# Design review: a minibinder against flagellar protein FlgN

The surface covered on FlgN, a flagellar protein from Alphaproteobacteria, was largely helical, with hydrophobic patches interspersed with arginines. A 74-residue minibinder lay against it using three helices. All structures and outcomes here were predicted computationally, and none was measured in an experiment.

Target sequence: MTTAPMLKDQLRQMLAVLEDERQALAGLDIDALTLMGKGKHTLCAALEAQDAQSIDEECRALLLSARHANEVNRRIRNLVSANVAARLDALTQRAGTYNARPRPVLMQG

Starting binder: GIDLRELVGEIEDDDEELRQLRVLLRLAEGVAPDLADDDAIYQLIIEQVTDPEDVAIARPQLEIYRRQKAEADA

Predicted complex (target, then binder):
């Protein structure tokens, strides 16, 4: 039997991890991002163990808050990933202009 | 509504993309060690993005970045 106070505590912990992830994304902090990924994995496993227990209004609000926080982090991650990838592509094209390996598409521009 | 399985699934689905970002950041450290000192990654994002919802998300990140940078330099 799983109690609502334990579920709420785990969801509050997830919210804290998601906030820490947001801070790590802002700082581009690889080690912090690795740590937050492990924290999310641990909490996901714990949340799965609580499967289908009763959901009161506070728990539902915590679920919605965690979904929203994760959605914000996902958008941030996607924006950062696209920017870093584009910068790496520009740098590797600039630095590796003398690439001996054939790449038929490299002349596109 | 949202249920617990949906939340867990959404978080777990994003894990691979976070791993990919960490790989990108490690590569950037190798070929562009000043990426973090290339001060305005979020400002460049804000300038390039046209979706108002993405701007609303990126602007607070720029402020967090600036605070963390100021604290590191102090």
């Amino acid at each position: 039997m799983t109690t609502a106070p334990m579920l709420k505590d785990q969801l509050r912990q997830m919210l804290a991890v998601l906030e820490d992830e947001r801070q790590a994304l802002a700082g581009l902090d690889i080690d912090a991002l690795t740590l937050m990924g492990k924290g999310k994995h641990t909490l996901c496993a714990a949340l799965e163990a609580q499967d289908a227990q009763s959901i009161d209004e506070e728990c539902r609000a915590l679920l919605l808050s965690a979904r929203h926080a994760n959605e914000v982090n996902r958008r941030i991650r996607n924006l950062v990933s696209a920017n870093v990838a584009a910068r790496l592509d520009a740098l590797t094209q600039r630095a590796g202009t003398y690439n001996a390996r054939p790449r038929p598409v490299l002349m596109q521009g | 509504g949202i249920d617990l399985r949906e939340l867990v699934g959404e978080i777990e689905d994003d894990d691979e993309e976070l791993r990919q970002l960490r790989v990108l950041l490690r590569l950037a450290e190798g070929v562009a060690p000043d990426l973090a000192d290339d001060d305005a990654i979020y400002q460049l994002i804000i300038e390039q993005v046209t979706d108002p919802e993405d701007v609303a998300i990126a602007r607070p990140q720029l402020e967090i970045y600036r605070r963390q940078k100021a604290e590191a330099d102090a």

Each trial made one or more replacements in the template, meaning the best binder up to that point.

## Trial 1

Given Ile11 to Gln, the variant was expected to fall short of the template in binding. In the binder's first helix, isoleucine nestled among target Met14, Lys40, Cys44 and Asn70. Glutamine hydrogen-bonded to FlgN's Lys40 and Asn70 but lost Met14, suggesting that polar bonds did not repay the lost hydrophobic packing. Binder Ile2 also lost its contacts. Ile11 stayed.

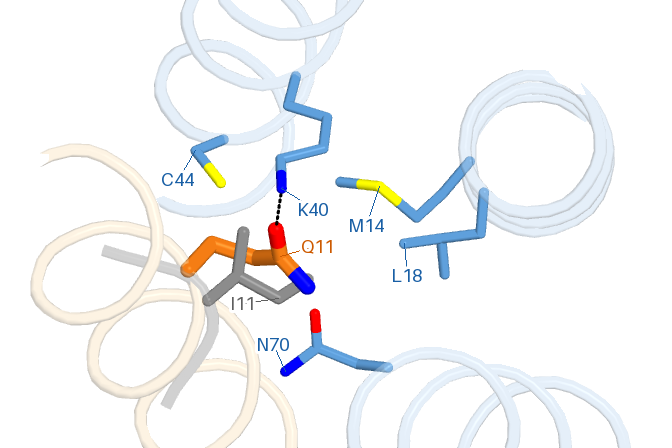
Ile11 to Gln, with the old side chain gray, the new one orange, and target Met14, Lys40, Cys44 and Asn70 blue. Only one of the repeated predictions is pictured each time, with dashes for its possible hydrogen bonds; the text counts only contacts that most of the models share.

## Trial 2

Swapped into the template, Arg22 to Tyr left predicted binding about the same. This first-helix arginine touched target Leu33 and hydrogen-bonded to target Thr34, whereas tyrosine leaned against target Ile30. One interaction may have offset the others, and the replacement was not kept.

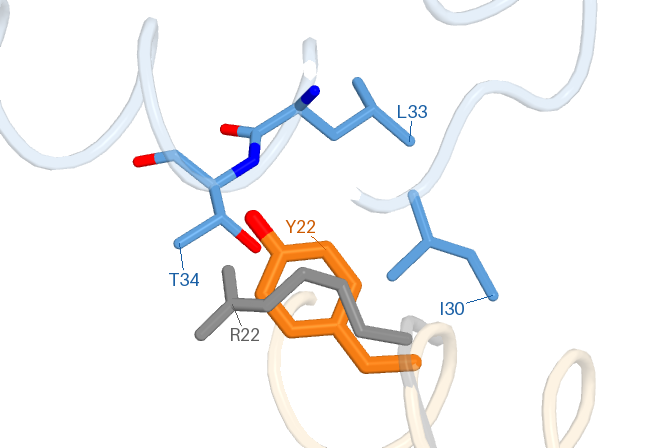
Arg22 to Tyr, beside target Ile30, Leu33 and Thr34.

## Trial 3

Predicted affinity after Ile11 to Tyr stood far below that of the template. The ring still met target Met14, Cys44 and Asn70, and tyrosine hydrogen-bonded to the backbone of target Ala66. However, it lost target Lys40, while binder Leu7 parted from target Leu63 and Ala66. The ring was probably too bulky for the site, and isoleucine remained.

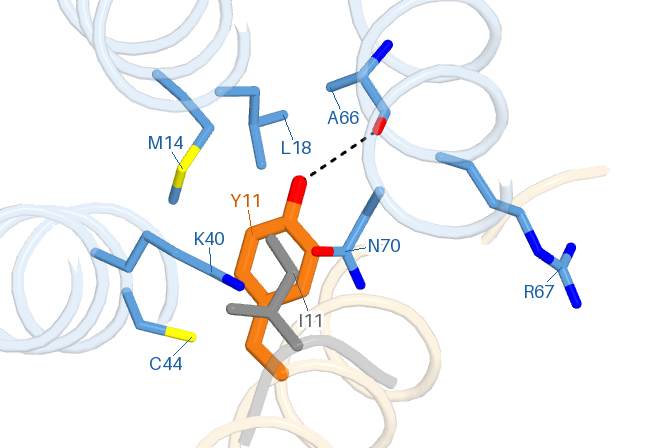
Ile11 to Tyr, among target Met14, Lys40, Cys44, Ala66 and Asn70.

## Trial 4

The computed outcome of Leu44 to Glu for engagement of the target was an improvement. Leucine, in the second helix, had only grazed target Asn83. Glutamate hydrogen-bonded to it and formed a salt bridge with target Arg87, so a carboxylate appeared to suit this polar, positively charged spot. The variant became the template.

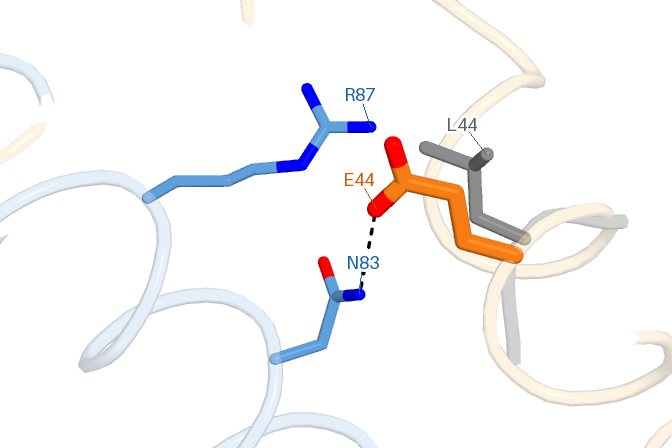
Leu44 to Glu, facing target Asn83 and Arg87.

## Trial 5

Relative to the template, Leu18 to Thr, Gly30 to Ala and Gln68 to Arg together weakened the modelled association. In the first helix, the shorter Thr18 scarcely reached target Arg77, where leucine had rested, and position 30 made no lasting contact either way. In the third helix, Arg68 exchanged hydrogen bonds to target Gln23 and Gly27 for a salt bridge with target Asp29. Either loss could have mattered, and the set was dropped.

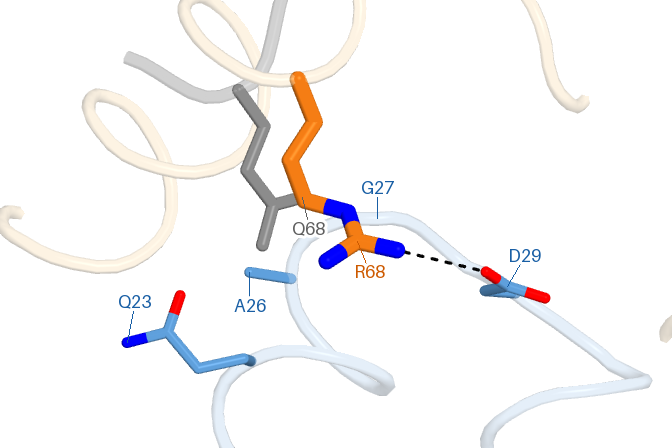
Gln68 to Arg, near target Gln23, Gly27 and Asp29.

## Trial 6

For Asp3 to Thr, Glu17 to Gly and Ile41 to Val, the predicted binding outlook was positive. Val41, in the second helix, added target Leu28 to that position's contacts with target Asn83 and Arg87. Binder loop residue 3 still only brushed target Leu63, and Gly17 gave up the first helix's Glu17 salt bridge to target Arg77. A better fit of valine was plausible, but no replacement was tested alone. All three entered the template.

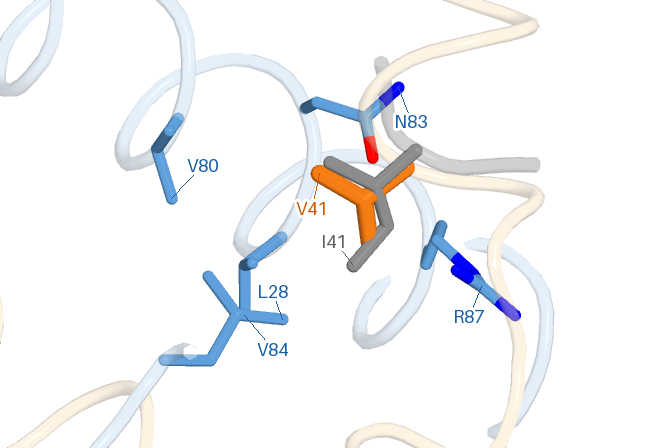
Ile41 to Val, among target Leu28, Val80, Asn83, Val84 and Arg87.

## Trial 7

Given Leu18 to Gln, the variant was expected to roughly equal the template in binding. Glutamine preserved the contact with target Arg77 and added a hydrogen bond to target Glu21, which perhaps only repaid the cost of removing water from the amide. Leucine was retained.

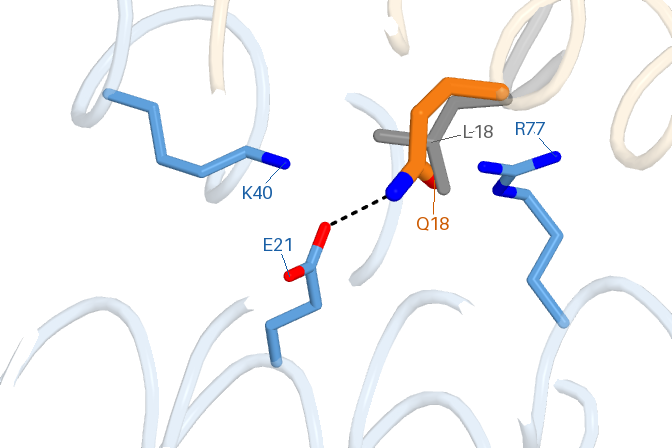
Leu18 to Gln, beside target Glu21, Lys40 and Arg77.

## Trial 8

Swapped in together, Ile11 to Asn, Glu29 to Met and Gln61 to Phe severely impaired predicted binding. Asn11 held none of isoleucine's contacts, and Met29, late in the first helix, largely withdrew from target Ile30. In the third helix, Phe61 still touched target Ala26 and Ile76 but lacked glutamine's hydrogen bonds to target Arg22. Earlier trials made position 11 a likely contributor, though its share was not isolated. The template was unchanged.

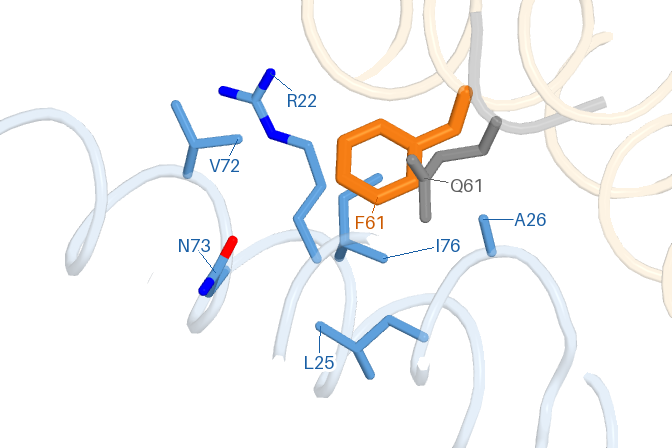
Gln61 to Phe, near target Arg22, Ala26 and Ile76.

## Trial 9

Computed affinity after Asp38 to Pro stood above that of the template. This second-helix position traded a salt bridge with target Arg87 for contact with target Gly27 and Leu28, and binder Leu35 gained target Leu88. Proline's nonpolar ring probably suited that patch, while binder Glu44, already paired with the arginine, may have made the aspartate dispensable. Pro38 was carried forward.

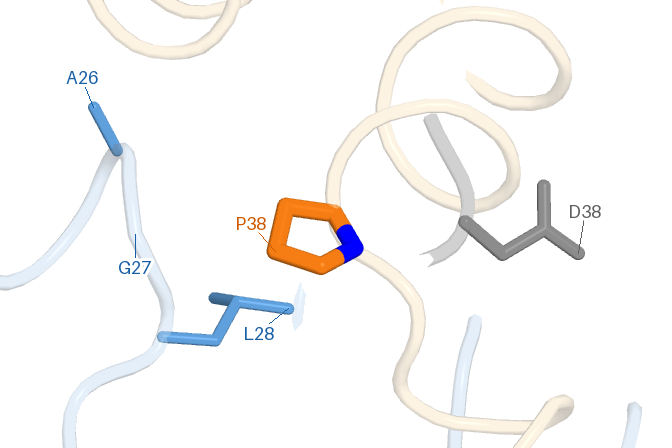
Asp38 to Pro, with the old binder laid onto the new pose, beside target Ala26, Gly27 and Leu28.

## Trial 10

The predicted outcome of Glu10 to Asp, Leu18 to Pro and Tyr42 to Lys was a large loss of engagement. In the second helix, Tyr42 had spanned target Ala26, Leu28, Ile76 and Val80 and hydrogen-bonded to the backbone of target Leu25. Lysine engaged only the alanine. In the first helix, Asp10 kept the salt bridge to target Arg67 and Pro18 still touched target Arg77, although a mid-helix proline disrupts backbone hydrogen bonding. Lost aromatic packing, helix strain or both could have been responsible. None was kept.

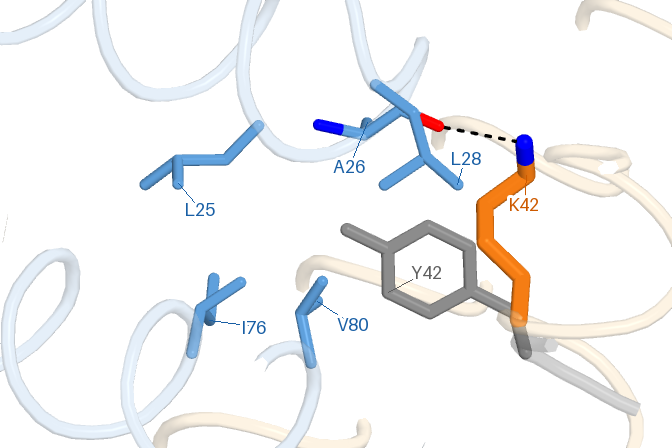
Tyr42 to Lys, among target Leu25, Ala26, Leu28, Ile76 and Val80.

## Trial 11

Relative to the template, Val8 to Ile, Glu16 to Met and Asp54 to Glu did not appreciably alter the modelled association. In the first helix, Ile8 met target Cys44, Leu47 and Glu48 as valine had, and position 16 stayed out of steady contact. In the third, Glu54 kept target Leu79 but lost the salt bridge to target Arg75. The set was not adopted.

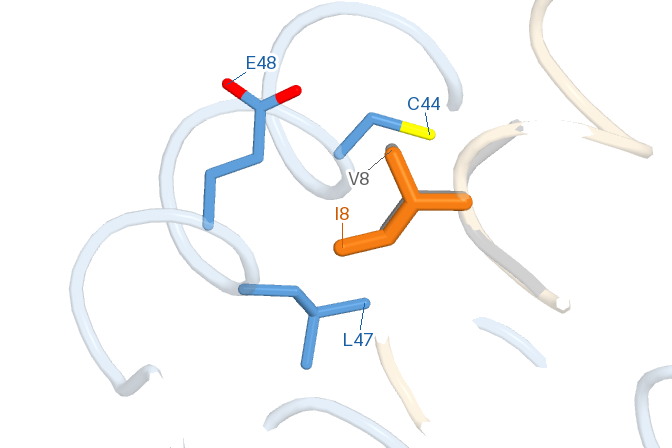
Val8 to Ile, against target Cys44, Leu47 and Glu48.

## Trial 12

For Leu27 to Tyr, the computed binding outlook was neutral. Both side chains rested on target Leu88 from late in the first helix, so the larger ring apparently found nothing more to grip. The template kept leucine.

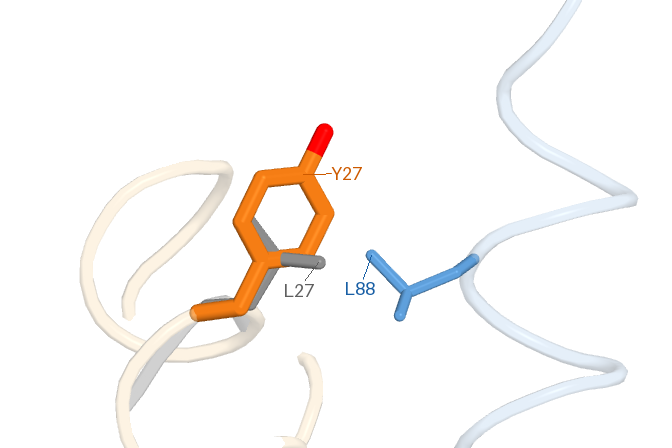
Leu27 to Tyr, beside target Leu88.

## Trial 13

Given Ile45 to Pro, the variant was expected to bind about as well as the template. This second-helix position kept target Leu79 but lost target Val80 and Asn83, and salt bridges to target Arg75 disappeared elsewhere. The contacts did not explain this tolerance. Isoleucine stayed.

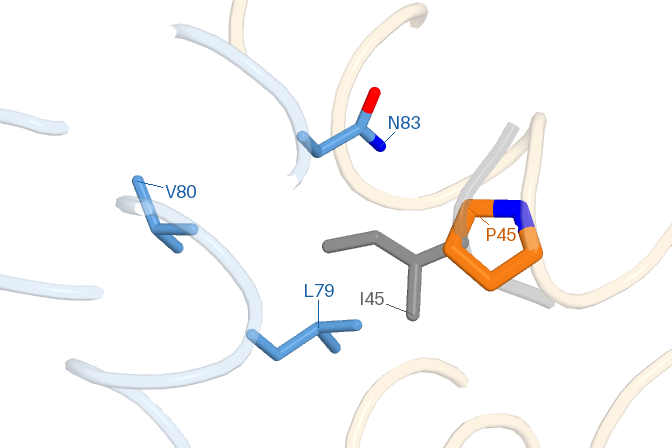
Ile45 to Pro, near target Leu79, Val80 and Asn83.

## Trial 14

Swapped into the template, Leu24 to Ile made little difference to predicted binding. This first-helix position held target Val84 and Ala85 while exchanging target Ser81 for Leu88, seemingly an even trade between similar hydrophobic side chains. It was not carried forward.

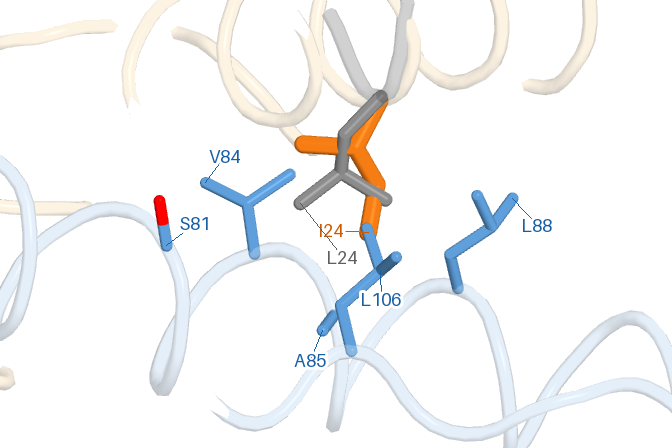
Leu24 to Ile, among target Ser81, Val84, Ala85 and Leu88.

## Trial 15

Modelled affinity after Leu35 to Phe stood about level with that of the template. From the loop after the first helix, either residue lay against target Arg87, Leu88 and Leu91, with a backbone hydrogen bond to the arginine. Leucine appeared sufficient for this patch and was retained.

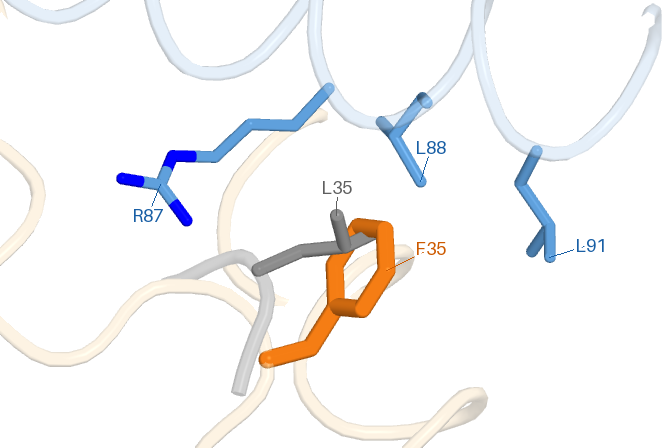
Leu35 to Phe, against target Arg87, Leu88 and Leu91.

## Trial 16

The predicted outcome of Leu7 to Thr for engagement was essentially no change. In the first helix, the smaller threonine kept target Leu63 and Arg67 but lost target Ala66, suggesting that this contact alone mattered little. The template stood.

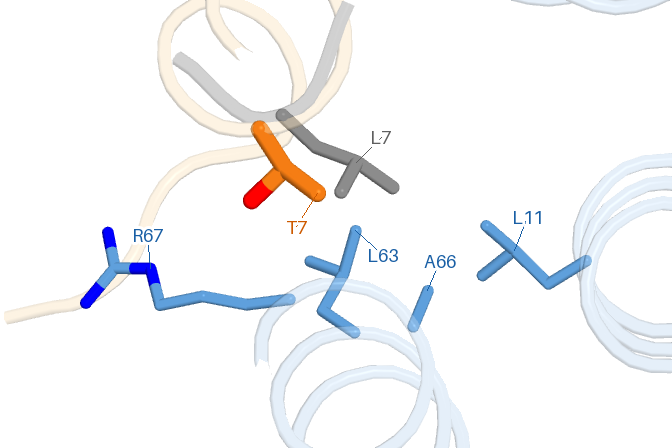
Leu7 to Thr, near target Leu63, Ala66 and Arg67.

## The best design

The best design combined Asp3 to Thr, Glu17 to Gly, Asp38 to Pro, Ile41 to Val and Leu44 to Glu. It was predicted to bind far better than the start, with a confidently modelled interface.

Final binder: GITLRELVGEIEDDDEGLRQLRVLLRLAEGVAPDLADPDAVYQEIIEQVTDPEDVAIARPQLEIYRRQKAEADA

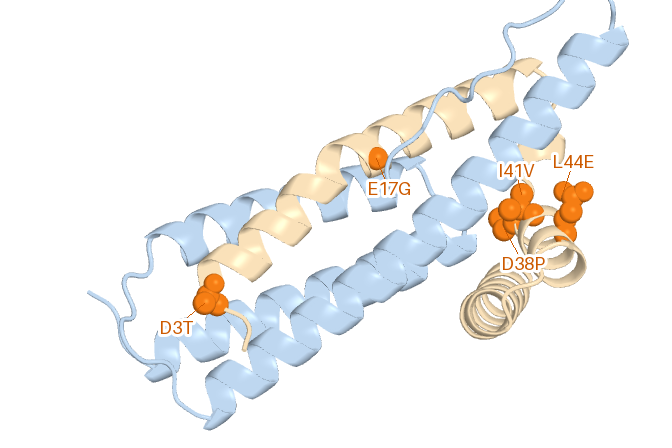
The whole final complex, with the target pale blue, the binder pale orange and side chains that differ from the start as orange spheres.

## What FlgN wanted from a binder

The predictions favored a medium-sized hydrophobic side chain at binder position 11, where isoleucine beat both a polar and a bulky aromatic residue. In the second helix they favored proline at 38 against target Gly27 and Leu28, and glutamate at 44 facing target Asn83 and Arg87. Support for the binder's compact Val41, aromatic Tyr42 and hydrogen-bonding Gln61 and Gln68 was less direct, because each was changed only alongside other residues.

Binder positions 7, 18, 22, 24, 27, 35 and 45 each tolerated a single replacement without predicted gain, so an extra hydrogen bond or a larger ring was not enough in itself. The clearest thing to avoid was polarity or bulk at position 11. More tentatively, the predictions argued against combining a proline in the middle of the first helix with loss of the ring at 42.